Student: One binding site asks for opposite things. It has greasy strand residues that want to be covered, acids and lysines that want a partner of opposite charge, and a loop with polar backbone that wants hydrogen bonds. How does one small protein satisfy all three? The target is the immunity protein Imm1 from Thermoactinomyces, and the binder is a nanobody. Both are numbered sequentially along the chains shown.

Target sequence: MKNYELSIQNKSKVISNPTWEKVYEVLESLDGKKVSQASLKIEDVGFMTVAGGEFIEEKGQRVYIVEFFDENGDFNTLLNPNGDPDEYFFLATGQIATDIADIHLGGFQEVVHAMKYFYQTRELSNDLDWE
Starting design: QVQLVESGGGSVQAGGSLRLSCAASGSISSLDGLGWFRQAPGKEREGVAALNTARGKPYYADSVKGRFTVSLDNAKNTVYLQMNSLKPEDTALYYCAAADRWGYIVMHAEVYKYWGQGTQVTVSA

Folding the sequences together gives this model.
Amino acid sequence: MKNYELSIQNKSKVISNPTWEKVYEVLESLDGKKVSQASLKIEDVGFMTVAGGEFIEEKGQRVYIVEFFDENGDFNTLLNPNGDPDEYFFLATGQIATDIADIHLGGFQEVVHAMKYFYQTRELSNDLDWE
Amino acid sequence: QVQLVESGGGSVQAGGSLRLSCAASGSISSLDGLGWFRQAPGKEREGVAALNTARGKPYYADSVKGRFTVSLDNAKNTVYLQMNSLKPEDTALYYCAAADRWGYIVMHAEVYKYWGQGTQVTVSA
């Protein structure tokens, strides 16, 4: 059995071997203000980080980045295929705030799909676009 | 491969200043980022400041923003952390770190592949 570690706001709080329900609860709590980052680490695989969660009026929803880092230091970032490549939003992503391209901002449905698939399979979902 | 060596730590009174240096050996032109992390006794290692090597864009943790400045001297292959208005809460072992590749998550220690041995900073009340 591989160990899972859920960390919130860059290890301000750490939960060992969380249930999926606990992971989902933490993802739901991301508001881009009090809490703007959560990461799930899977032993010998890597970690997937979800950051953001601020509601953006222009998009009518909360928006997030999703990034996966493997144990070799390579990474993948979730793409929004409907994003405008010339548009950026300044968003809190944990300990910092930065400009994030619209092409990297997903909604909550994409966040849940990405993290649940990773939780269950330890892989990135091919139903989503990654770069 | 990159090797990192920190220097400049020491003891200082609250309100004082210190400048940390991190000398890099090996090629840094292929690295996306350089960062400063710190670890106080009994606490998790936390990101303090980070710098994009190509653009020179800095990032700061909220707890140090306005007080700390990160910079790179390309000629000396050295990254600096200027720490002003130091507080007892800044007492920690400070590490220099480097990442081959970055995304948006730049303050997470596990993104960084290369680490120095650390330099102690102690701030007295």

Tutor: Mostly with CDR3, helped by CDR2. One caution: the structures are computed, and every change in binding is a prediction, not a measurement.

Student: Start with I105V, then. Ile105 sits in the binder's CDR3, and valine is slightly shorter. What happens?

Tutor: The modelled interaction gets weaker, so Ile105 stays. It lies against the target's Thr49, Ile65 and Glu67, while Val105 makes only light contact there. The smaller side chain probably covers less greasy surface. Lys57 gains a salt bridge with the target's Asp99, but that doesn't rescue the mutant.

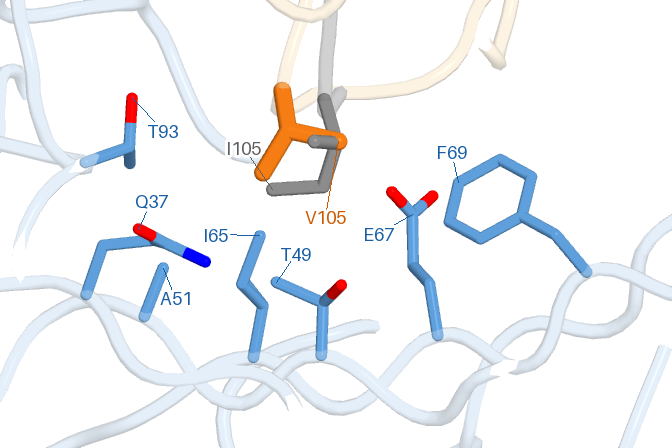
Close-up of I105V, with the old side chain in gray, the new one in orange and target residues, including Thr49, Ile65 and Glu67, in blue. Each close-up shows one of several predicted models, with close polar atoms joined by dashes; the text counts only contacts that most of the models share.

Student: Now three CDR3 replacements together: G103F, Y104W and E110Y. Two add bulk, and one swaps an acid for an aromatic.

Tutor: This mutant falls far behind in the prediction, and the working design is unchanged. Before the change, Tyr104 lies among the target's Ile65, Glu67, Thr77, Ile100 and His104, with hydrogen bonds as well, and Glu110 forms salt bridges with Lys11 and Lys41. Afterwards the model can't place any of the three new side chains reliably. Losing the acid beside two lysines may hurt, but the trial can't separate the three effects.

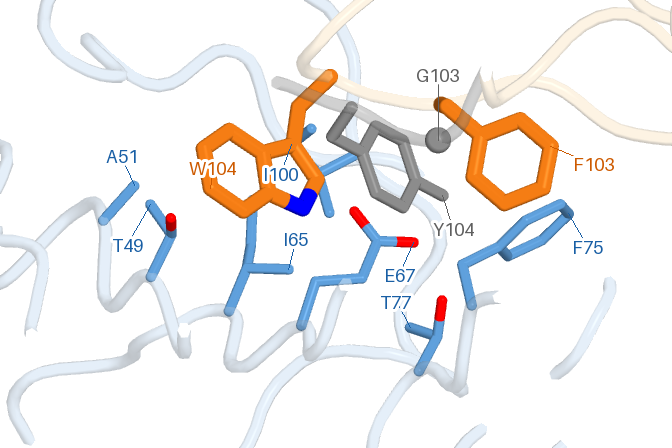
Close-up of Y104W and G103F, with the target's Ile65, Glu67, Phe75, Thr77 and Ile100 among the residues drawn.

Student: What about H108F, also in CDR3? It trades a polar ring for a greasy one.

Tutor: It comes out ahead in the prediction, so Phe108 joins the working design. His108 rests only on the target's Phe47; Phe108 also reaches Asn10, Lys11 and Ser39. A less polar ring plausibly suits the spot beside Phe47 better. There is a blemish: the binder's Glu110 now sits near the target's Glu5, and like charges repel.

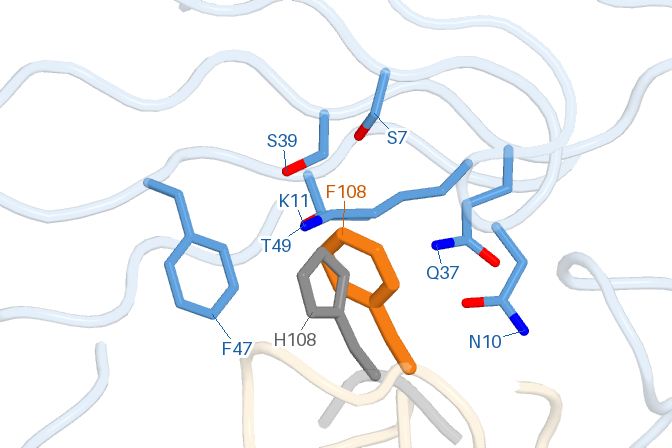
Close-up of H108F, with the target's Asn10, Lys11, Ser39 and Phe47 among the residues drawn.

Student: Next, Y59G in CDR2 is combined with D100I and I105N in CDR3.

Tutor: The modelled interaction gets much weaker, and none of the three is kept. Tyr59 had covered the target's Ile96, which Gly59 can hardly do without a side chain. Ile100 finds no lasting partner, and Asn105 has only slight contact where Ile105 had lain against Thr49 and Ile65. Lost greasy cover is a likely contributor, though the blame can't be divided.

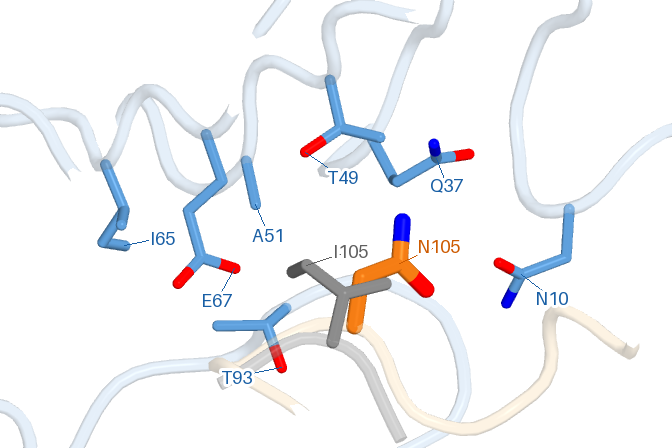
Close-up of I105N, with the target's Gln37, Thr49, Ile65 and Glu67 among the residues drawn.

Student: And V106W, which puts a large aromatic in the middle of CDR3?

Tutor: Far behind in the prediction, so Val106 remains. Trp106 does settle on the target's Ile96, which Val106 had only grazed. But its neighbour Met107 loses its backbone hydrogen bond to Asn10 and its contact with Gln95. Perhaps the bulk disturbs the loop around it, so one better contact doesn't guarantee a better mutant.

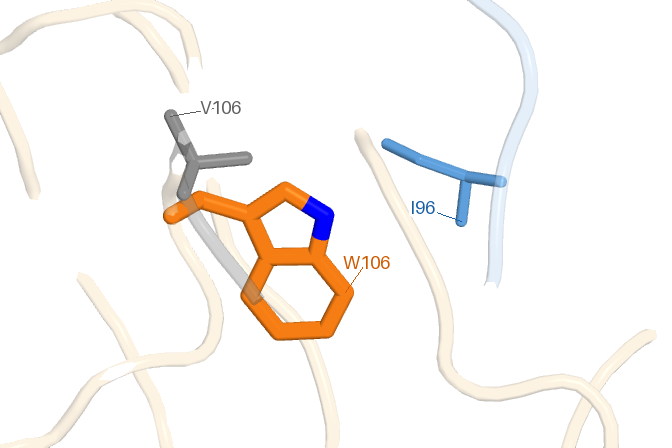
Close-up of V106W beside the target's Ile96.

Student: Y104F removes a single hydroxyl from a CDR3 tyrosine. Does that matter?

Tutor: Yes, the modelled interaction weakens, and Tyr104 stays. Phe104 keeps the contacts with Ile65, Glu67, Ile100 and His104, and its backbone still bonds to Glu67. What disappears are the side chain's hydrogen bonds to His104 and to the backbone of Ala101. With the ring still in place, the missing hydroxyl is the likeliest reason.

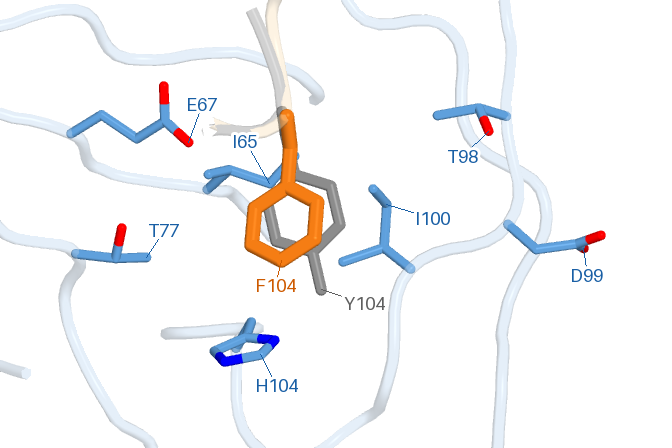
Close-up of Y104F, with the target's Ile65, Glu67, Ile100 and His104 among the residues drawn.

Student: Back to position 108, with F108N: a small polar side chain in place of the phenylalanine.

Tutor: It comes out behind, so Phe108 holds its place. Asn108 has only slight contact with the target's Asn10 and Phe47, and the cover over Lys11 and Ser39 is gone. A small amide seems a poor substitute for a ring here. The framework's Gly47 also loses its backbone hydrogen bond to Gln95.

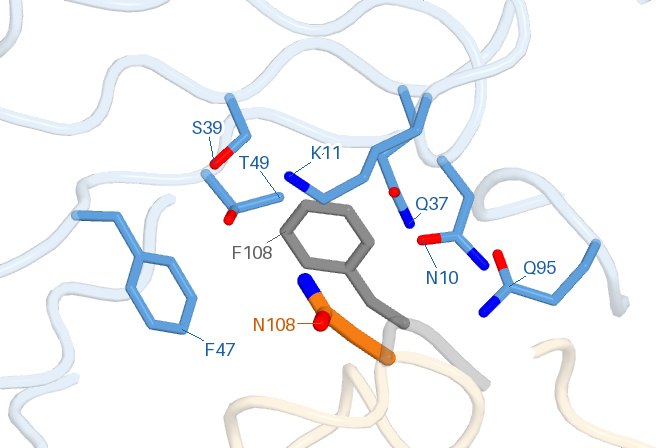
Close-up of F108N, with the target's Asn10, Lys11, Ser39 and Phe47 among the residues drawn.

Student: Y104K puts a flexible, positively charged chain where the tyrosine was.

Tutor: The prediction hardly moves, so the working design keeps Tyr104. Lys104 loses the tyrosine's side-chain hydrogen bonds and its contact with Ile100, but still lies along Ile65, Glu67 and His104. Its positive charge near the acidic Glu67 may make up for part of the loss, something phenylalanine can't offer.

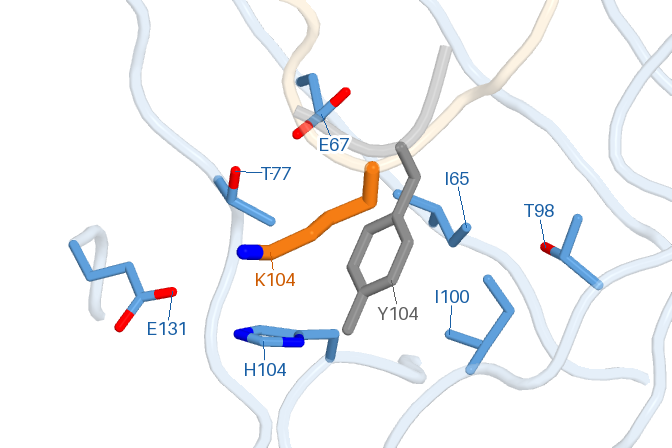
Close-up of Y104K, with the target's Ile65, Glu67, Ile100 and His104 among the residues drawn.

Student: Now G103S, I105V and F108L together, all in CDR3.

Tutor: The trio moves ahead in the prediction, and all three are carried forward. Ser103 forms a hydrogen bond with the target's Glu67, where Gly103 had no side chain to offer. Val105 now lies on Gln37, and Leu108 keeps only Asn10 from the phenylalanine's contacts. Elsewhere, Lys57 pairs with Asp99, Tyr59 reaches Thr98, and Glu110 no longer crowds Glu5, though it gives up its salt bridge with Lys41. I105V alone had weakened the starting design, so its effect may depend on its surroundings. Which replacement helps most is unknown.

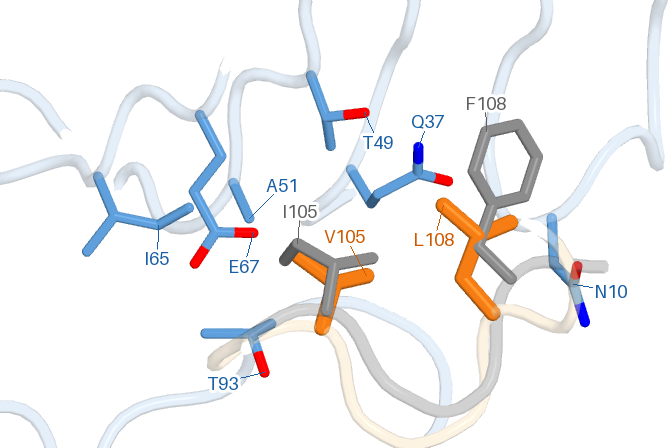
Close-up of I105V and F108L, with the target's Asn10, Gln37, Thr49 and Ile65 among the residues drawn.

Student: A99R sits near the start of CDR3 and adds a long, charged side chain.

Tutor: The modelled interaction becomes much weaker, and Ala99 stays. Neither Ala99 nor Arg99 has a lasting contact with the target, so the contacts don't explain the drop.

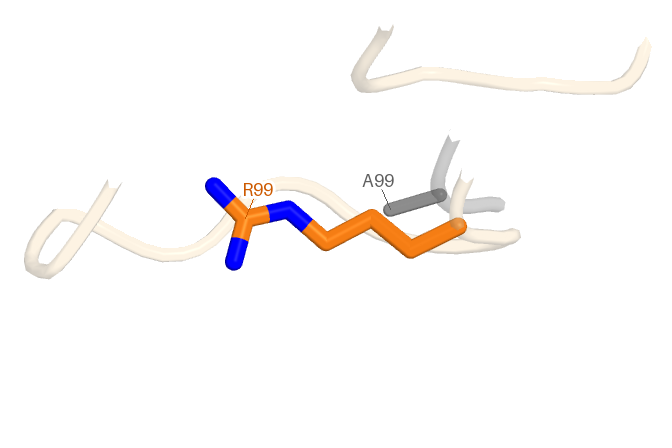
Close-up of A99R, where no target residue is close enough to be drawn.

Student: A109P stiffens the backbone near the other end of the loop.

Tutor: No real change is predicted, and Ala109 is retained. Ala109 has no steady partner, and Pro109 only brushes the target's Asn10. With so little contact either way, a flat result is unsurprising.

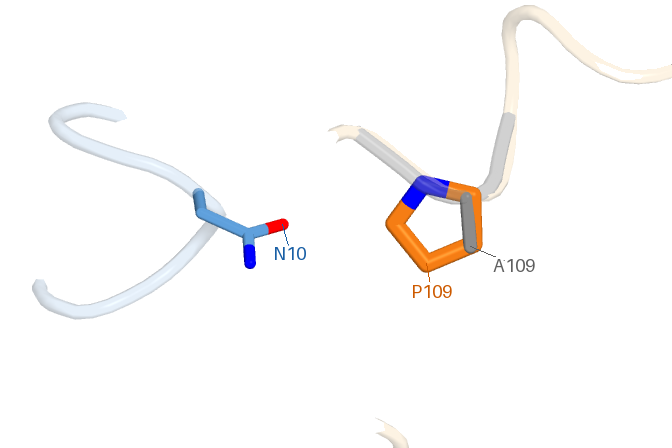
Close-up of A109P beside the target's Asn10.

Student: K57Y, in CDR2, gives up a positive charge for an aromatic ring.

Tutor: It lands far behind in the prediction, so Lys57 stays. Lys57 forms a salt bridge with the target's Asp99, while Tyr57 merely grazes that acid. Neighbouring Tyr59 also loses its hydrogen bonds to Asp99. An uncharged ring can't replace the charge pairing, which probably accounts for much of the fall.

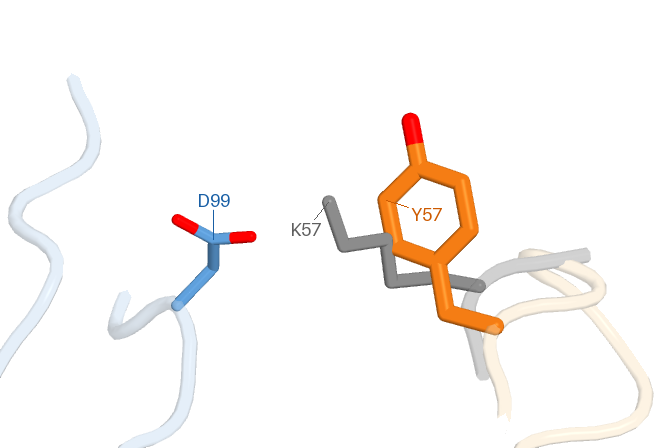
Close-up of K57Y beside the target's Asp99.

Student: Y59W keeps an aromatic in CDR2 but makes it larger.

Tutor: Again the modelled interaction drops sharply, and Tyr59 remains. Its side chain touches Ile96 and Thr98 and hydrogen-bonds to Asp99, both to the side chain and to the backbone. Trp59 keeps only Ile96. Aromatic character alone is apparently not enough; the lost polar contacts with Asp99 probably matter.

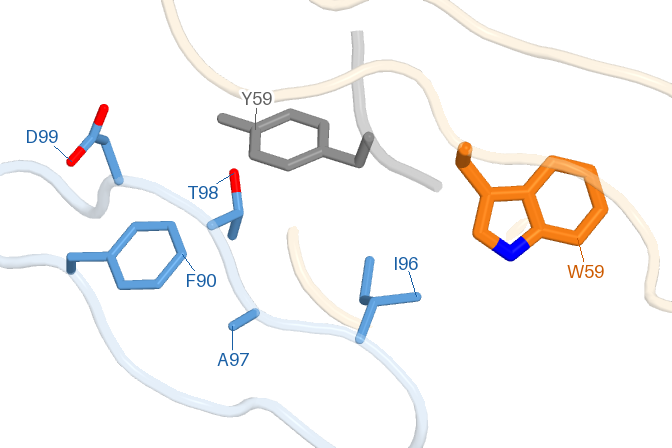
Close-up of Y59W, with the target's Phe90, Ile96, Thr98 and Asp99 among the residues drawn.

Student: M107D swaps a long greasy side chain in CDR3 for a short acid.

Tutor: This one comes out ahead, and Asp107 enters the working design. Met107 had rested on Gln95 and Ile96. Asp107 still touches both, adds Gly94, and its side chain hydrogen-bonds to Gln37 and to the backbone of Gln95, while its own backbone bonds to Asn10. A polar side chain seems better matched to this polar stretch.

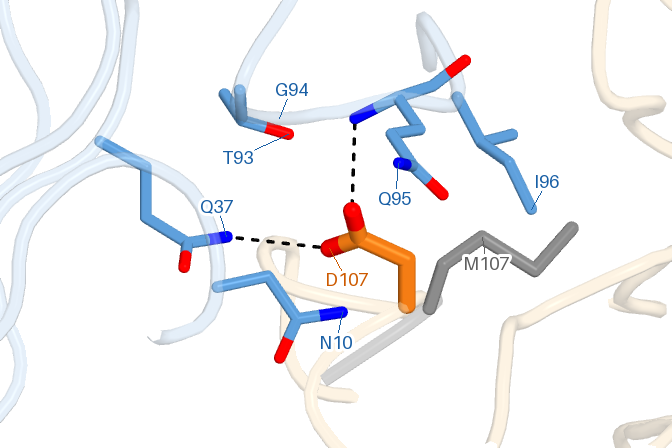
Close-up of M107D, with the target's Asn10, Gln37, Gly94, Gln95 and Ile96 among the residues drawn.

Student: R101K keeps the positive charge in CDR3 but changes its shape.

Tutor: The two are about level in the prediction, so Arg101 stays. Its side chain lies on the target's Phe75 and hydrogen-bonds to that residue's backbone. Lys101 keeps the first contact and loses the second, so that hydrogen bond may contribute little here.

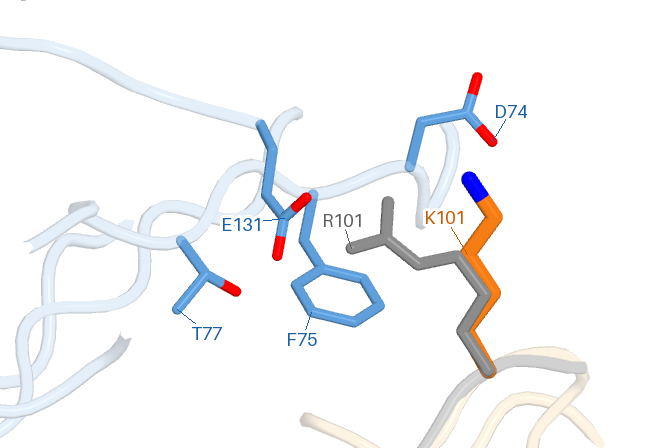
Close-up of R101K, with the target's Asp74, Phe75 and Thr77 among the residues drawn.

Student: Y59S in CDR2 comes with R101G and S103D in CDR3.

Tutor: The mutant drops far behind, and nothing is adopted. Tyr59 had touched Phe90, Thr98 and Asp99, Arg101 had held Phe75, and Ser103 had bonded to Glu67. None of the replacements can be placed reliably in the model. Asp103 would bring a negative charge towards the acidic Glu67, a plausible problem, but the three effects can't be untangled.

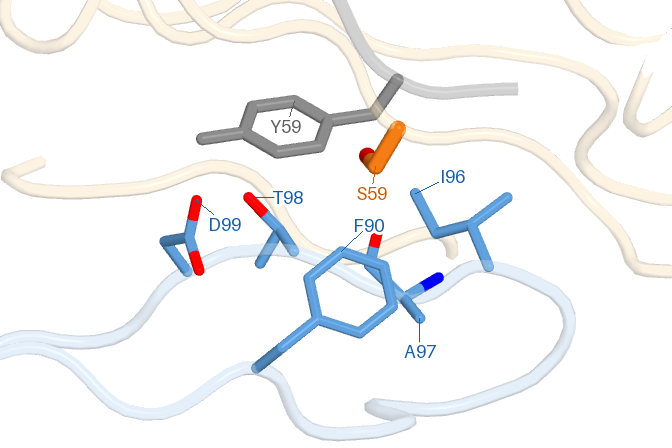
Close-up of Y59S, with the target's Phe90, Ile96, Thr98 and Asp99 among the residues drawn.

Student: And Y59W with S103L and L108Y?

Tutor: Much weaker in the model, so the working design stands. Trp59 again meets Ile96 without the hydrogen bonds to Asp99. Leu103 covers Phe69 and Phe75 but gives up the bond to Glu67, and Tyr108 rests on Asn10. Lost polar partners may outweigh the added greasy contact, though the shares are unknown.

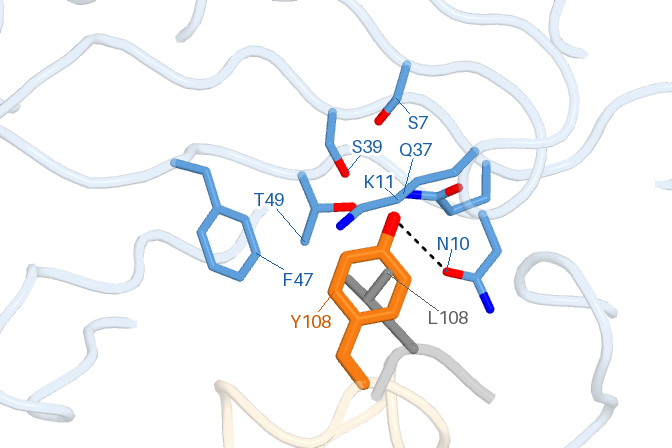
Close-up of L108Y, with the target's Asn10, Lys11, Ser39 and Phe47 among the residues drawn.

Student: So which design finishes on top?

Tutor: The one carrying G103S, I105V, M107D and H108L relative to the start. Its predicted binding is far stronger than the starting design's, and its interface is modelled with confidence.

Final design: QVQLVESGGGSVQAGGSLRLSCAASGSISSLDGLGWFRQAPGKEREGVAALNTARGKPYYADSVKGRFTVSLDNAKNTVYLQMNSLKPEDTALYYCAAADRWSYVVDLAEVYKYWGQGTQVTVSA

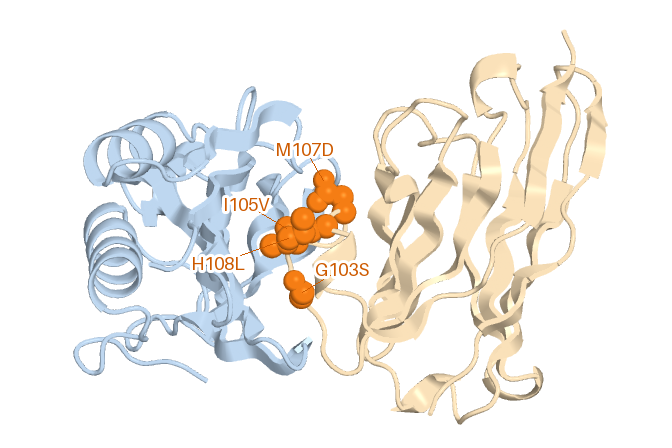
The whole final complex, with the target in pale blue, the binder in pale orange and the side chains that differ from the start as orange spheres.

Student: What does this target want from a binder, then?

Tutor: The predictions favor polar partners set among modest greasy contacts. In CDR2, keep Lys57 for its charge and Tyr59 for a ring that can also hydrogen-bond; both meet the target's Asp99, and tryptophan at 59 fails alone and in company. In CDR3, position 104 wants a side chain that reaches Ile65 and still has a polar or charged end: tyrosine and lysine come out level, phenylalanine behind. Position 107 favors a short acid facing Gln37 and Gln95. At 101, either arginine or lysine serves beside Phe75.

Other lessons are less certain. Phenylalanine at 108 beats histidine and asparagine, but leucine there, like Ser103 and Val105, succeeds only as part of a group. Glu110 faces Lys11 and looks worth keeping, though its loss is never tested alone. Avoid tryptophan at 106 and arginine at 99, the latter for reasons the contacts don't show. Above all, don't trade a hydrogen bond or salt bridge for bulk and expect the extra contact to pay for it.